The site on this thioredoxin-dependent peroxiredoxin from Actinomycetes poses a mixed chemical problem. Aspartate, glutamate and arginine side chains, which are costly to take out of water, lie beside a nonpolar patch of valine, leucine and proline. The binder, a nanobody (VHH), has to accommodate both kinds of surface.

Target sequence: MLDPGARLPAFALPDQDGTLVSSTSLAGHWALLWWYPRAGSPGCTIEGQELRDRAEQFRAAGCLIVGLSFDTPEENRAWAEEQGFEFPLLSDVDHSVGRLFGVERAPDDQYAAFPLRVSYLVDPAGVVRRTYAVAGVQDHAVSVLSTLTGLRSP

Starting nanobody: QVQLQESGGGLVQPGGSLRLSCSASGSTFGIIVMGWYRQALGKQRELVANINPVGLPYYIDSVKGRFTISRDNAKNMVYLQMNSLKPEDTAVYFCNARRRGDPLFGPYIHYWGQGTQVTVSS

Here is the predicted structure of the unmutated complex.
């Protein structure tokens, strides 16, 4: 996992709509980079629904929501359409970006096909301000919003 | 400033087929997804199928295997081939196109056609 103070790795990945989203696209914005193990799983769906339902609060706080996983664009798209997710879901099918973010599992792990459930709160300068090893999927969005409000206050 | 024009609706017997067409005109730059929704009498509008710019479709479960969506990006056209039609497919079918709003990653901006009636009855 990346530590607070680390710089955002360079990346360019397709979202569920076929649009390439890059690390440079995030410059000038707060961003929550949300790594989820698998599109469509119950835990990931709860986490995504909590983010979806608070999307207006994230927008009001100047924070983009960007999902990332090892799922294909087709898998992410089916999930997004089923759940009404409008934030981009990026596909890192060769795991190369997950390796840079430190969310790739060991090759011999029985869950090596999936990234760790980790989120990064990144500031407008591209610096990681918080790192989350997510355990409480239903509480994550609220926790991030609370932290973000404190960090944005001048 | 995107105008969507549907065609191809009508009356058909159960088991029959229809092909819906939709053309997009106007400021079509930035449209990413095109597709079809339907609204049956007394129900909410529901997604049926959509297709992204690289031809990747999505279908709701009730139409998988019976409906096929396709897209001609050069003509800004989207098509819905509906086979093995059932009475429960009776609805007004709306063409939909969407793009990302502003600012970056904002909510989708949706454009809608006027709708075309599809009626499946004996």
């Amino acid at each position: 996992m990346l530590d607070p103070g680390a710089r955002l790795p360079a990346f360019a990945l397709p979202d569920q709509d076929g649009t390439l989203v890059s690390s440079t696209s995030l410059a000038g914005h707060w961003a929550l980079l949300w790594w989820y193990p698998r599109a469509g799983s119950p835990g990931c769906t709860i986490e995504g629904q909590e983010l979806r339902d608070r999307a207006e609060q994230f927008r009001a706080a100047g924070c983009l929501i960007v999902g990332l996983s090892f799922d294909t664009p087709e898998e992410n798209r089916a999930w997004a359409e089923e759940q009404g997710f409008e934030f981009p879901l990026l596909s890192d099918v060769d795991h190369s970006v997950g390796r840079l973010f430190g969310v790739e599992r060991a090759p011999d792990d029985q869950y090596a096909a999936f990234p760790l459930r980790v989120s990064y709160l990144v500031d407008p300068a591209g610096v990681v301000r918080r790192t989350y090893a997510v355990a409480g999927v239903q509480d994550h969005a609220v926790s991030v919003l609370s932290t973000l409000t404190g960090l944005r206050s001048p | 400033q995107v105008q969507l024009q549907e065609s191809g609706g009508g009356l058909v017997q159960p088991g029959g087929s229809l092909r819906l067409s939709c053309s997009a005109s106007g400021s079509t730059f930035g449209i990413i997804v095109m597709g079809w929704y339907r609204q049956a009498l007394g129900k909410q509008r529901e997604l049926v199928a959509n297709i992204n710019p690289v031809g990747l479709p999505y279908y709701i479960d009730s139409v998988k295997g019976r409906f096929t969506i396709s897209r001609d990006n050069a003509k800004n056209m989207v098509y819905l081939q509906m086979n093995s039609l059932k009475p429960e497919d009776t609805a007004v079918y709306f063409c939909n196109a969407r793009r990302r709003g502003d600012p970056l990653f904002g909510p989708y901006i949706h454009y809608w056609g006027q709708g075309t009636q599809v009626t499946v009855s004996s």

All structures and outcomes here are computed predictions, not laboratory measurements. Residues are numbered sequentially along each chain, not by an antibody scheme.

At the start, the binder's CDR2 lies against the target helix bearing Arg77 and Glu81, while Ile32 in CDR1 rests on target Asp17. From CDR3, Arg98, Arg100 and Tyr108 meet the acidic residues, and Phe105 covers the nonpolar patch. Each variant is made from the running best, initially this design.

## Variant 1: positions 32, 105, 108 and 110

Ile32Ser, Phe105Gly, Tyr108Pro and His110Tyr together underperform the starting design in silico. Phe105 covers target Val21, Leu26, Leu64, Val66 and Pro88, whereas glycine only grazes target Arg59. Pro108 still lies against target Glu86 but makes neither of the tyrosine's hydrogen bonds. Ser32 leaves target Asp17, and position 110 has no lasting contact either way. Lost burial and lost hydrogen bonds are both plausible costs, but they cannot be separated here.

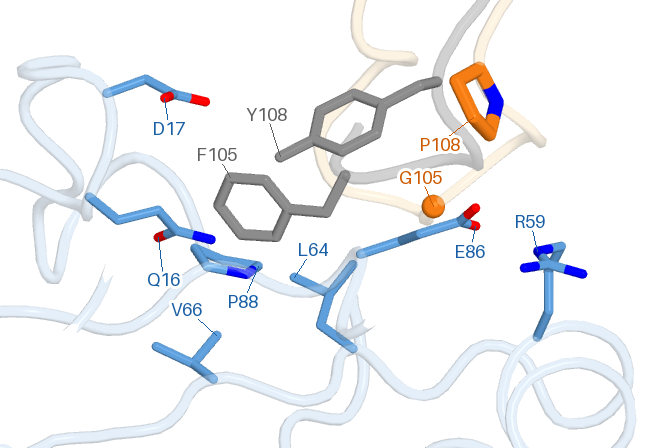
Phe105Gly and Tyr108Pro, with old side chains in gray, new ones in orange, and target residues including Asp17, Leu64 and Glu86 in blue. Dashes in these pictures mark polar contacts in a single prediction; the description keeps to bonds found in a majority of the models.

## Variant 2: positions 56 and 98

With Leu56Asp and Arg98Asn, the nanobody is predicted to bind far worse. Leu56 in CDR2 rests on target Glu74 and Arg77, and Arg98 forms salt bridges with target Asp17 and Glu81. The variant cannot be placed reliably, so its contacts are unknown. Adding a carboxylate while removing a positive charge probably suits this acidic surface poorly.

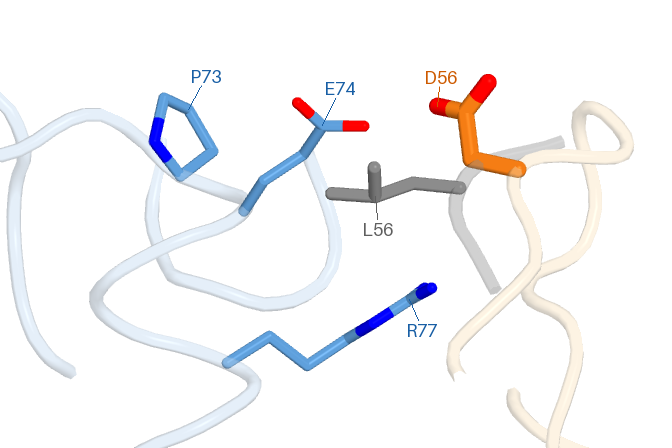
Leu56Asp with target Pro73, Glu74 and Arg77.

## Variant 3: positions 53 and 104

Pro53Ile and Leu104Ile outperform the starting design in silico. In CDR2, a proline that only brushes target Asp17 gives way to an isoleucine seated on target Gly18, where the absence of a side chain leaves the backbone accessible. In CDR3, residue 104 shifts from target Ser25 to the more hydrophobic Val21. Binder Val54 also reaches target Gly18, and binder Leu47 meets target Glu81. Closer packing may explain the gain, though neither substitution is tested alone. Both are carried forward.

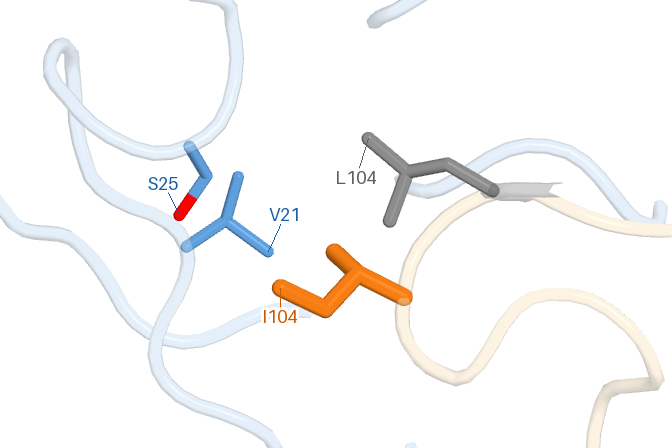
Leu104Ile with target Val21 and Ser25, the old binder laid onto the new pose.

## Variant 4: positions 32 and 33

The CDR1 pair Ile32Arg and Val33Arg is predicted to bind far worse than the running best. Both original residues lean on target Asp17. Arg32 adds a salt bridge to target Asp15, and Arg33 pairs with target Asp17 and Glu81, but binder Asn50 and Asn52 lose hydrogen bonds to target Arg77 and the Gln16 backbone, respectively. The long side chains may crowd an existing polar network, and Arg33 also puts a positive charge against target Arg77.

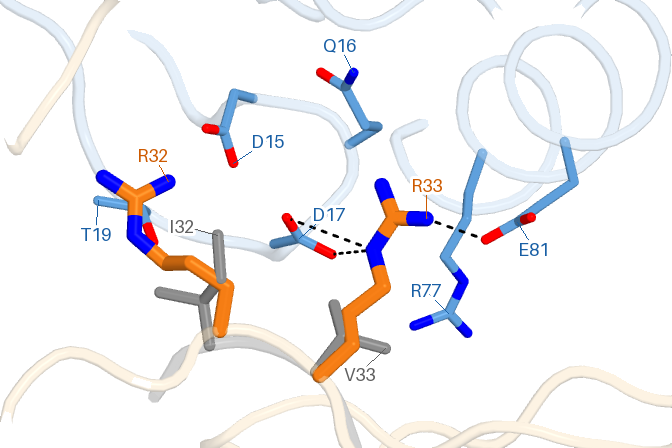
Val33Arg and Ile32Arg among target Asp15, Asp17, Thr19, Arg77 and Glu81.

## Variant 5: positions 53 and 54

Ile53Leu with Val54Ala leaves predicted binding about the same. Both CDR2 positions lose their hold on target Gly18 and find no other steady partner. That packing therefore seems dispensable, which weakens it as an explanation for variant 3. The running best is unchanged.

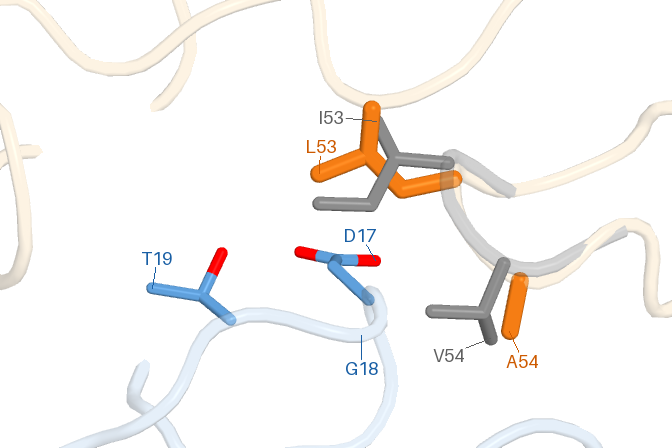
Ile53Leu and Val54Ala beside target Asp17, Gly18 and Thr19.

## Variant 6: threonine at 108

Tyr108Thr alone underperforms by a wide margin in silico. The tyrosine hydrogen-bonds to target Asp17, makes a backbone hydrogen bond with target Glu86, and lies against both. Threonine scarcely reaches Glu86, and binder Arg98 loses its salt bridge to target Asp17. Although threonine has a hydroxyl too, it appears too short to span the two acidic residues.

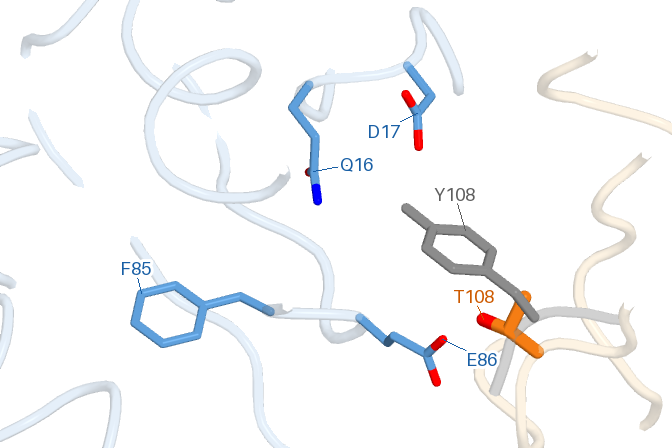
Tyr108Thr with target Gln16, Asp17, Phe85 and Glu86.

## Variant 7: arginine at 108

Tyr108Arg is predicted to bind far worse. Arginine has the reach, forming a salt bridge with target Asp17 and staying against target Glu86. However, binder Arg98 and Arg100 both lose their own bridges to that aspartate. A likely reading is that another cation competes for an already occupied carboxylate, which neutral tyrosine can share.

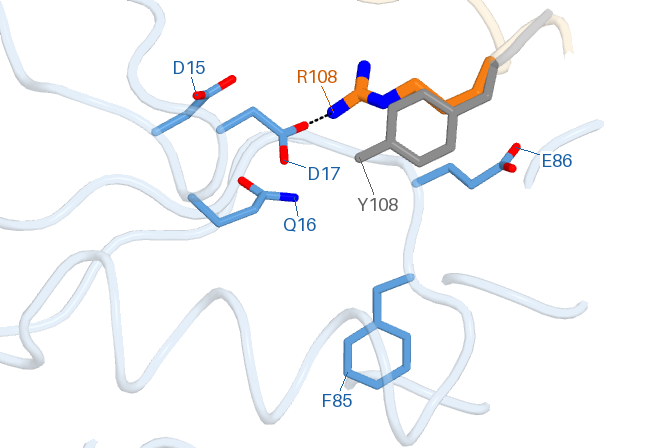
Tyr108Arg with target Asp15, Asp17 and Glu86.

## Variant 8: positions 100 and 105

Combining Arg100Lys and Phe105Leu gives about the same result in silico as the running best. Lysine keeps the salt bridge to target Asp17 and adds one to Asp15, but gives up the hydrogen bond to the target Glu86 backbone. Leucine holds target Val21, Ser25 and Leu64, a smaller area than the ring covers. Preserving charge at one position and hydrophobicity at the other may be enough. Neither substitution is kept.

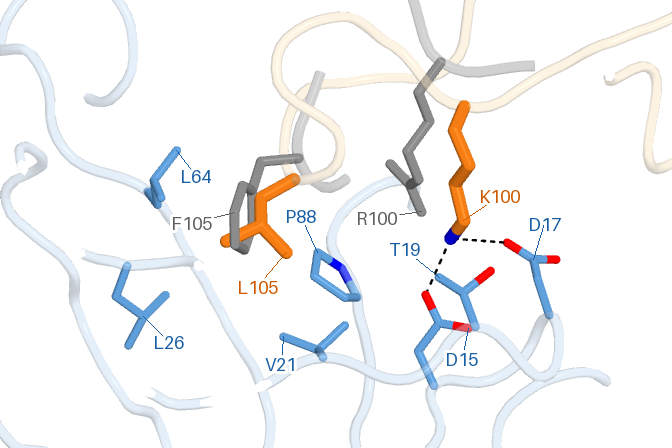
Phe105Leu and Arg100Lys with target Asp15, Asp17, Val21 and Leu64.

## Variant 9: position 32

Ile32Val is predicted to bind better. Valine, one carbon smaller, sits on target Asp17 just as isoleucine does, while neighbouring binder Val33 eases away from that residue. These contacts do not explain the gain. Val32 joins Ile53 and Ile104 in the running best.

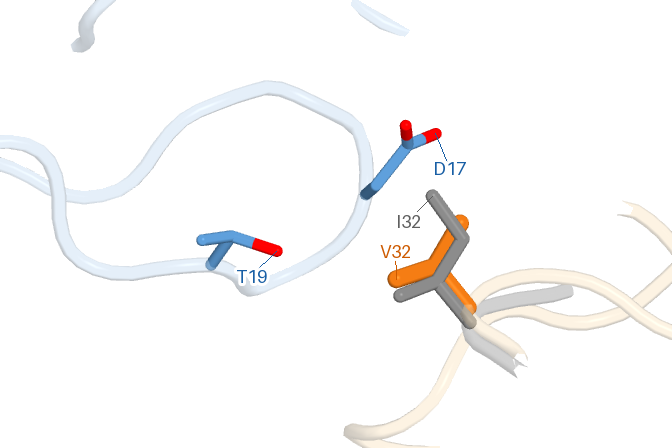
Ile32Val beside target Asp17 and Thr19.

## Variant 10: positions 33, 50, 52 and 107

A variant carrying Val33Trp, Asn50Asp, Asn52Tyr and Pro107Gln underperforms heavily in silico. In the running best, Asn50 hydrogen-bonds to target Arg77 and Glu81, and Asn52 to the target Gln16 backbone. Val33 skims target Asp17 and Arg77, and Pro107 rests on target Arg59. No trustworthy pose emerges for the variant. Two large rings may overfill this polar region, and Asp50 could repel target Glu81.

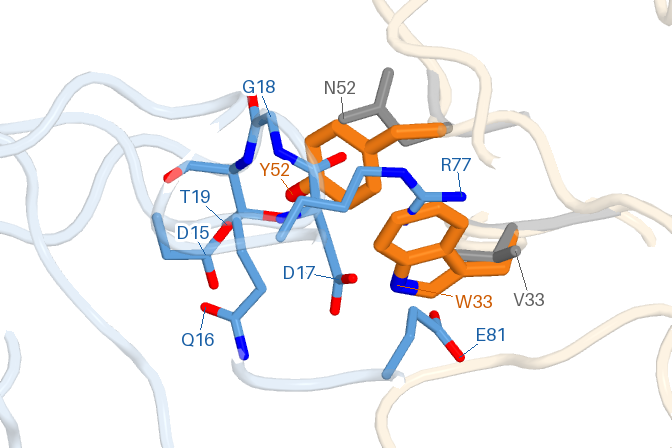
Asn52Tyr and Val33Trp near target Gln16, Asp17, Arg77 and Glu81, the variant laid onto the earlier design's pose.

## Variant 11: positions 50, 100, 105 and 108

Asn50Ala, Arg100Ser, Phe105Leu and Tyr108Trp make predicted binding far worse, again without a dependable pose. The set removes the amide that bonds to target Arg77 and Glu81, along with a charge and a hydroxyl that engage target Asp17. Since Phe105Leu is tolerated in variant 8, these polar losses are the likelier cause, though none is isolated.

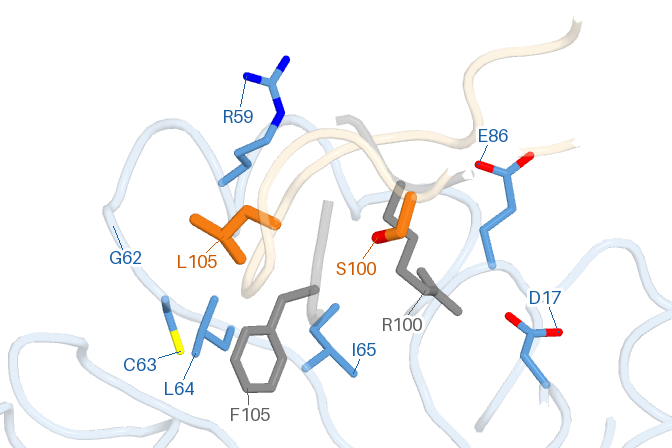
Phe105Leu and Arg100Ser near target Asp17, Arg59, Leu64 and Glu86, the variant laid onto the earlier design's pose.

## Variant 12: positions 32, 53, 104 and 107

Together, Val32Asn, Ile53Leu, Ile104Leu and Pro107Arg greatly underperform the running best in silico. Asn32 trades packing on target Asp17 for a hydrogen bond to Thr19, and Leu53 slips off target Gly18. Leu104 spreads across the nonpolar patch as binder Phe105 shifts toward target His29 and Arg59. Arg107 gains a salt bridge with target Glu56 but brings its charge close to target Arg59. That repulsion and the polar residue at 32 may outweigh the new contacts.

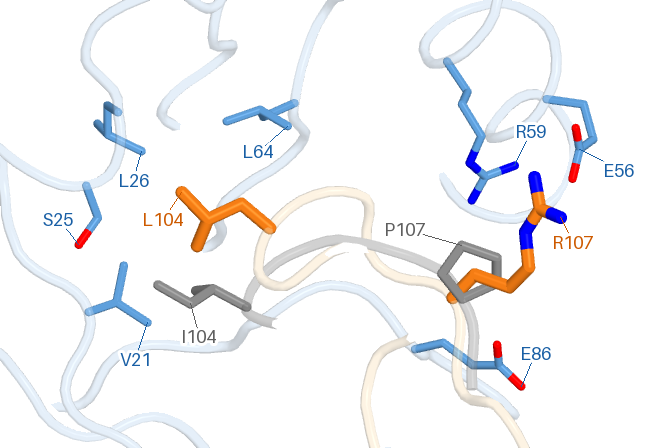
Ile104Leu and Pro107Arg with target Val21, Leu26, Glu56, Arg59 and Leu64.

## Variant 13: positions 101 and 106

Gly101Glu plus Gly106Tyr comes out about level with the running best in silico. Neither glycine has a steady target contact, nor does Glu101. Tyr106 settles among target Ala55, Arg59, Leu64, Ile65 and Phe87 and hydrogen-bonds to the Cys63 backbone. Meanwhile, binder Arg98 loses its bridge to target Asp17, and Phe105 leaves target Val21. Gains and losses may cancel, and the variant is not adopted.

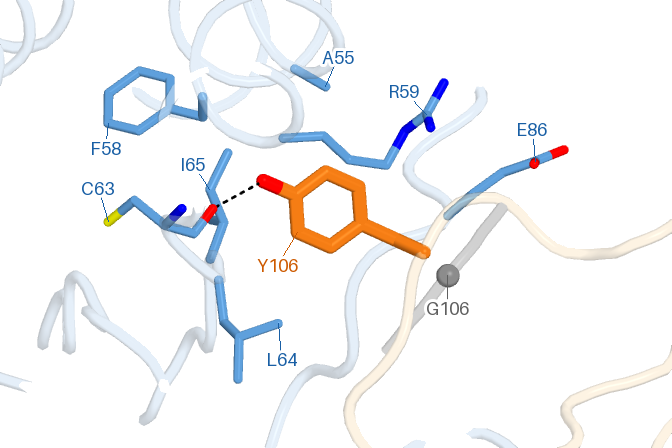
Gly106Tyr with target Ala55, Arg59, Cys63, Leu64 and Ile65.

## Variant 14: positions 101, 102, 106 and 110

With Gly101Glu, Asp102Gly, Gly106Tyr and His110Tyr, the design is predicted to bind better. Tyr106 sits much as in variant 13. Tyr110 lies against target Glu86 and hydrogen-bonds to it, where histidine has no steady partner, and binder Ile53 gains a backbone-to-backbone hydrogen bond with target Asp17. Positions 101 and 102 stay off the target.

Comparison with variant 13 points to Asp102Gly, His110Tyr or both in this setting. Besides the new tyrosine contact, removing an aspartate may ease repulsion from the acidic target or let the loop relax. All four substitutions enter the running best.

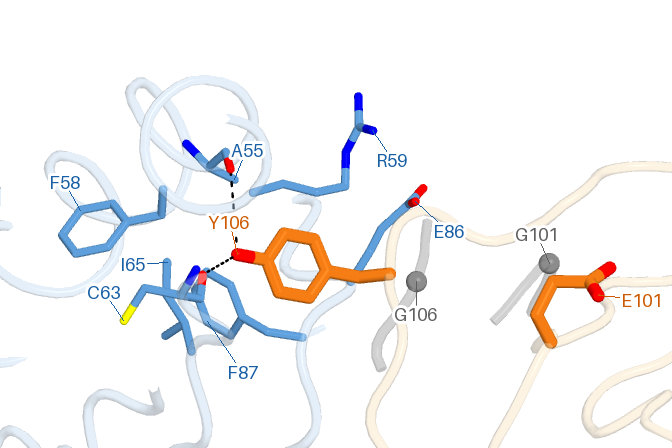
Gly106Tyr and Gly101Glu with target Ala55, Cys63, Ile65, Glu86 and Phe87.

## Variant 15: positions 32, 53, 58 and 108

The combination of Val32Ser, Ile53Leu, Tyr58Phe and Tyr108Pro is predicted to bind far worse. Ser32 still touches target Asp17, Leu53 keeps the backbone bond but leaves target Gly18, and Phe58 in CDR2 stays on target Ala78 and Glu81. Pro108, lacking both a hydroxyl and a backbone NH, loses the hydrogen bonds to target Asp17 and Glu86. Variants 6 and 7 make position 108 the leading suspect, without clearing the others.

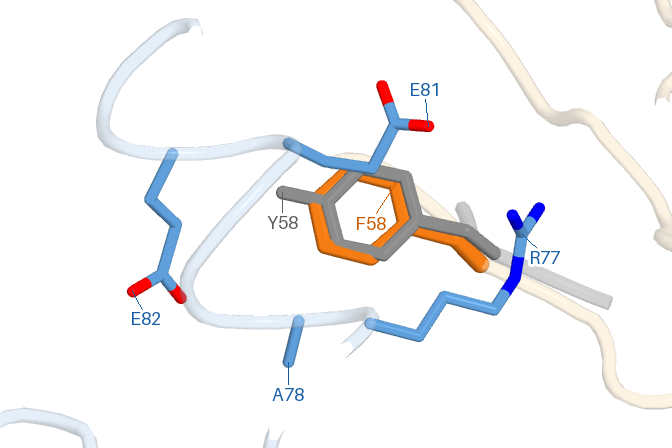
Tyr58Phe with target Arg77, Ala78, Glu81 and Glu82.

## Variant 16: position 106

Tyr106Arg underperforms the running best in silico and is not kept. The tyrosine's packing on target Ala55, Leu64, Ile65, Glu86 and Phe87 disappears, as does its bond to the Cys63 backbone, and arginine finds no stable contact. A cation probably fits poorly in a largely nonpolar recess bordered by target Arg59.

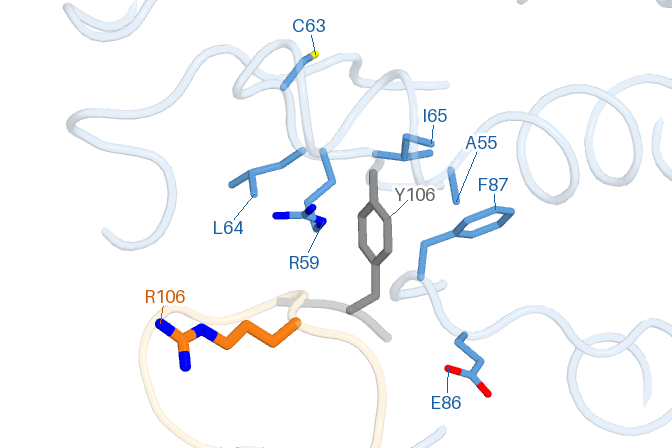
Tyr106Arg with target Ala55, Arg59, Cys63, Leu64, Ile65 and Phe87.

## The resulting design

The overall best is variant 14, which carries Ile32Val, Pro53Ile, Gly101Glu, Asp102Gly, Leu104Ile, Gly106Tyr and His110Tyr. It is predicted to bind far better than the starting design, with a confidently modelled interface.

Final sequence: QVQLQESGGGLVQPGGSLRLSCSASGSTFGIVVMGWYRQALGKQRELVANINIVGLPYYIDSVKGRFTISRDNAKNMVYLQMNSLKPEDTAVYFCNARRREGPIFYPYIYYWGQGTQVTVSS

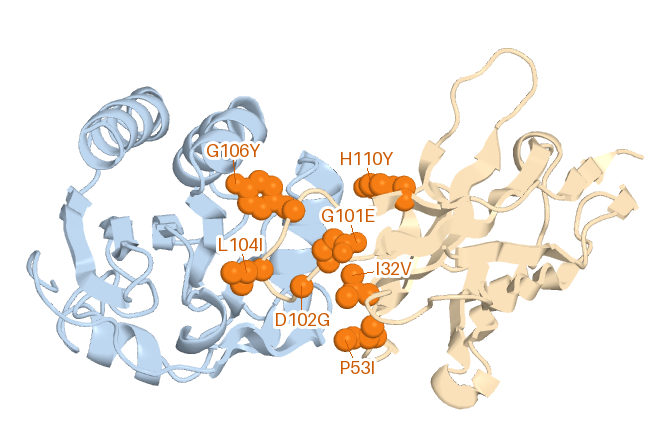
The whole final complex, with the target in pale blue, the binder in pale orange, and side chains that differ from the start as orange spheres.

## What this target wants from a binder

Around target Asp17 and Glu86, the predictions favor tyrosine at binder position 108, where every variant with a replacement fares worse. A positive residue at 100, a compact valine at 32 and a tyrosine at 110 complete this region. On the target helix, Arg77 and Glu81 are met by binder Asn50, Asn52 and Arg98, with Leu56 and Tyr58 packed alongside, although none of these is tested alone.

Around target Leu64, the predictions favor hydrophobic side chains at binder positions 104 and 105, and a tyrosine at 106 that both packs and hydrogen-bonds to the target backbone. Binder positions 53 and 54 appear to tolerate modest aliphatic changes.

The predictions disfavor arginine at binder position 106 or 108, bulky residues crowded into 32, 33 and 52, and combinations that strip out polar partners or put carboxylates beside the target's glutamates. A new salt bridge is no assurance of better predicted binding here, especially when it displaces bonds the binder already makes.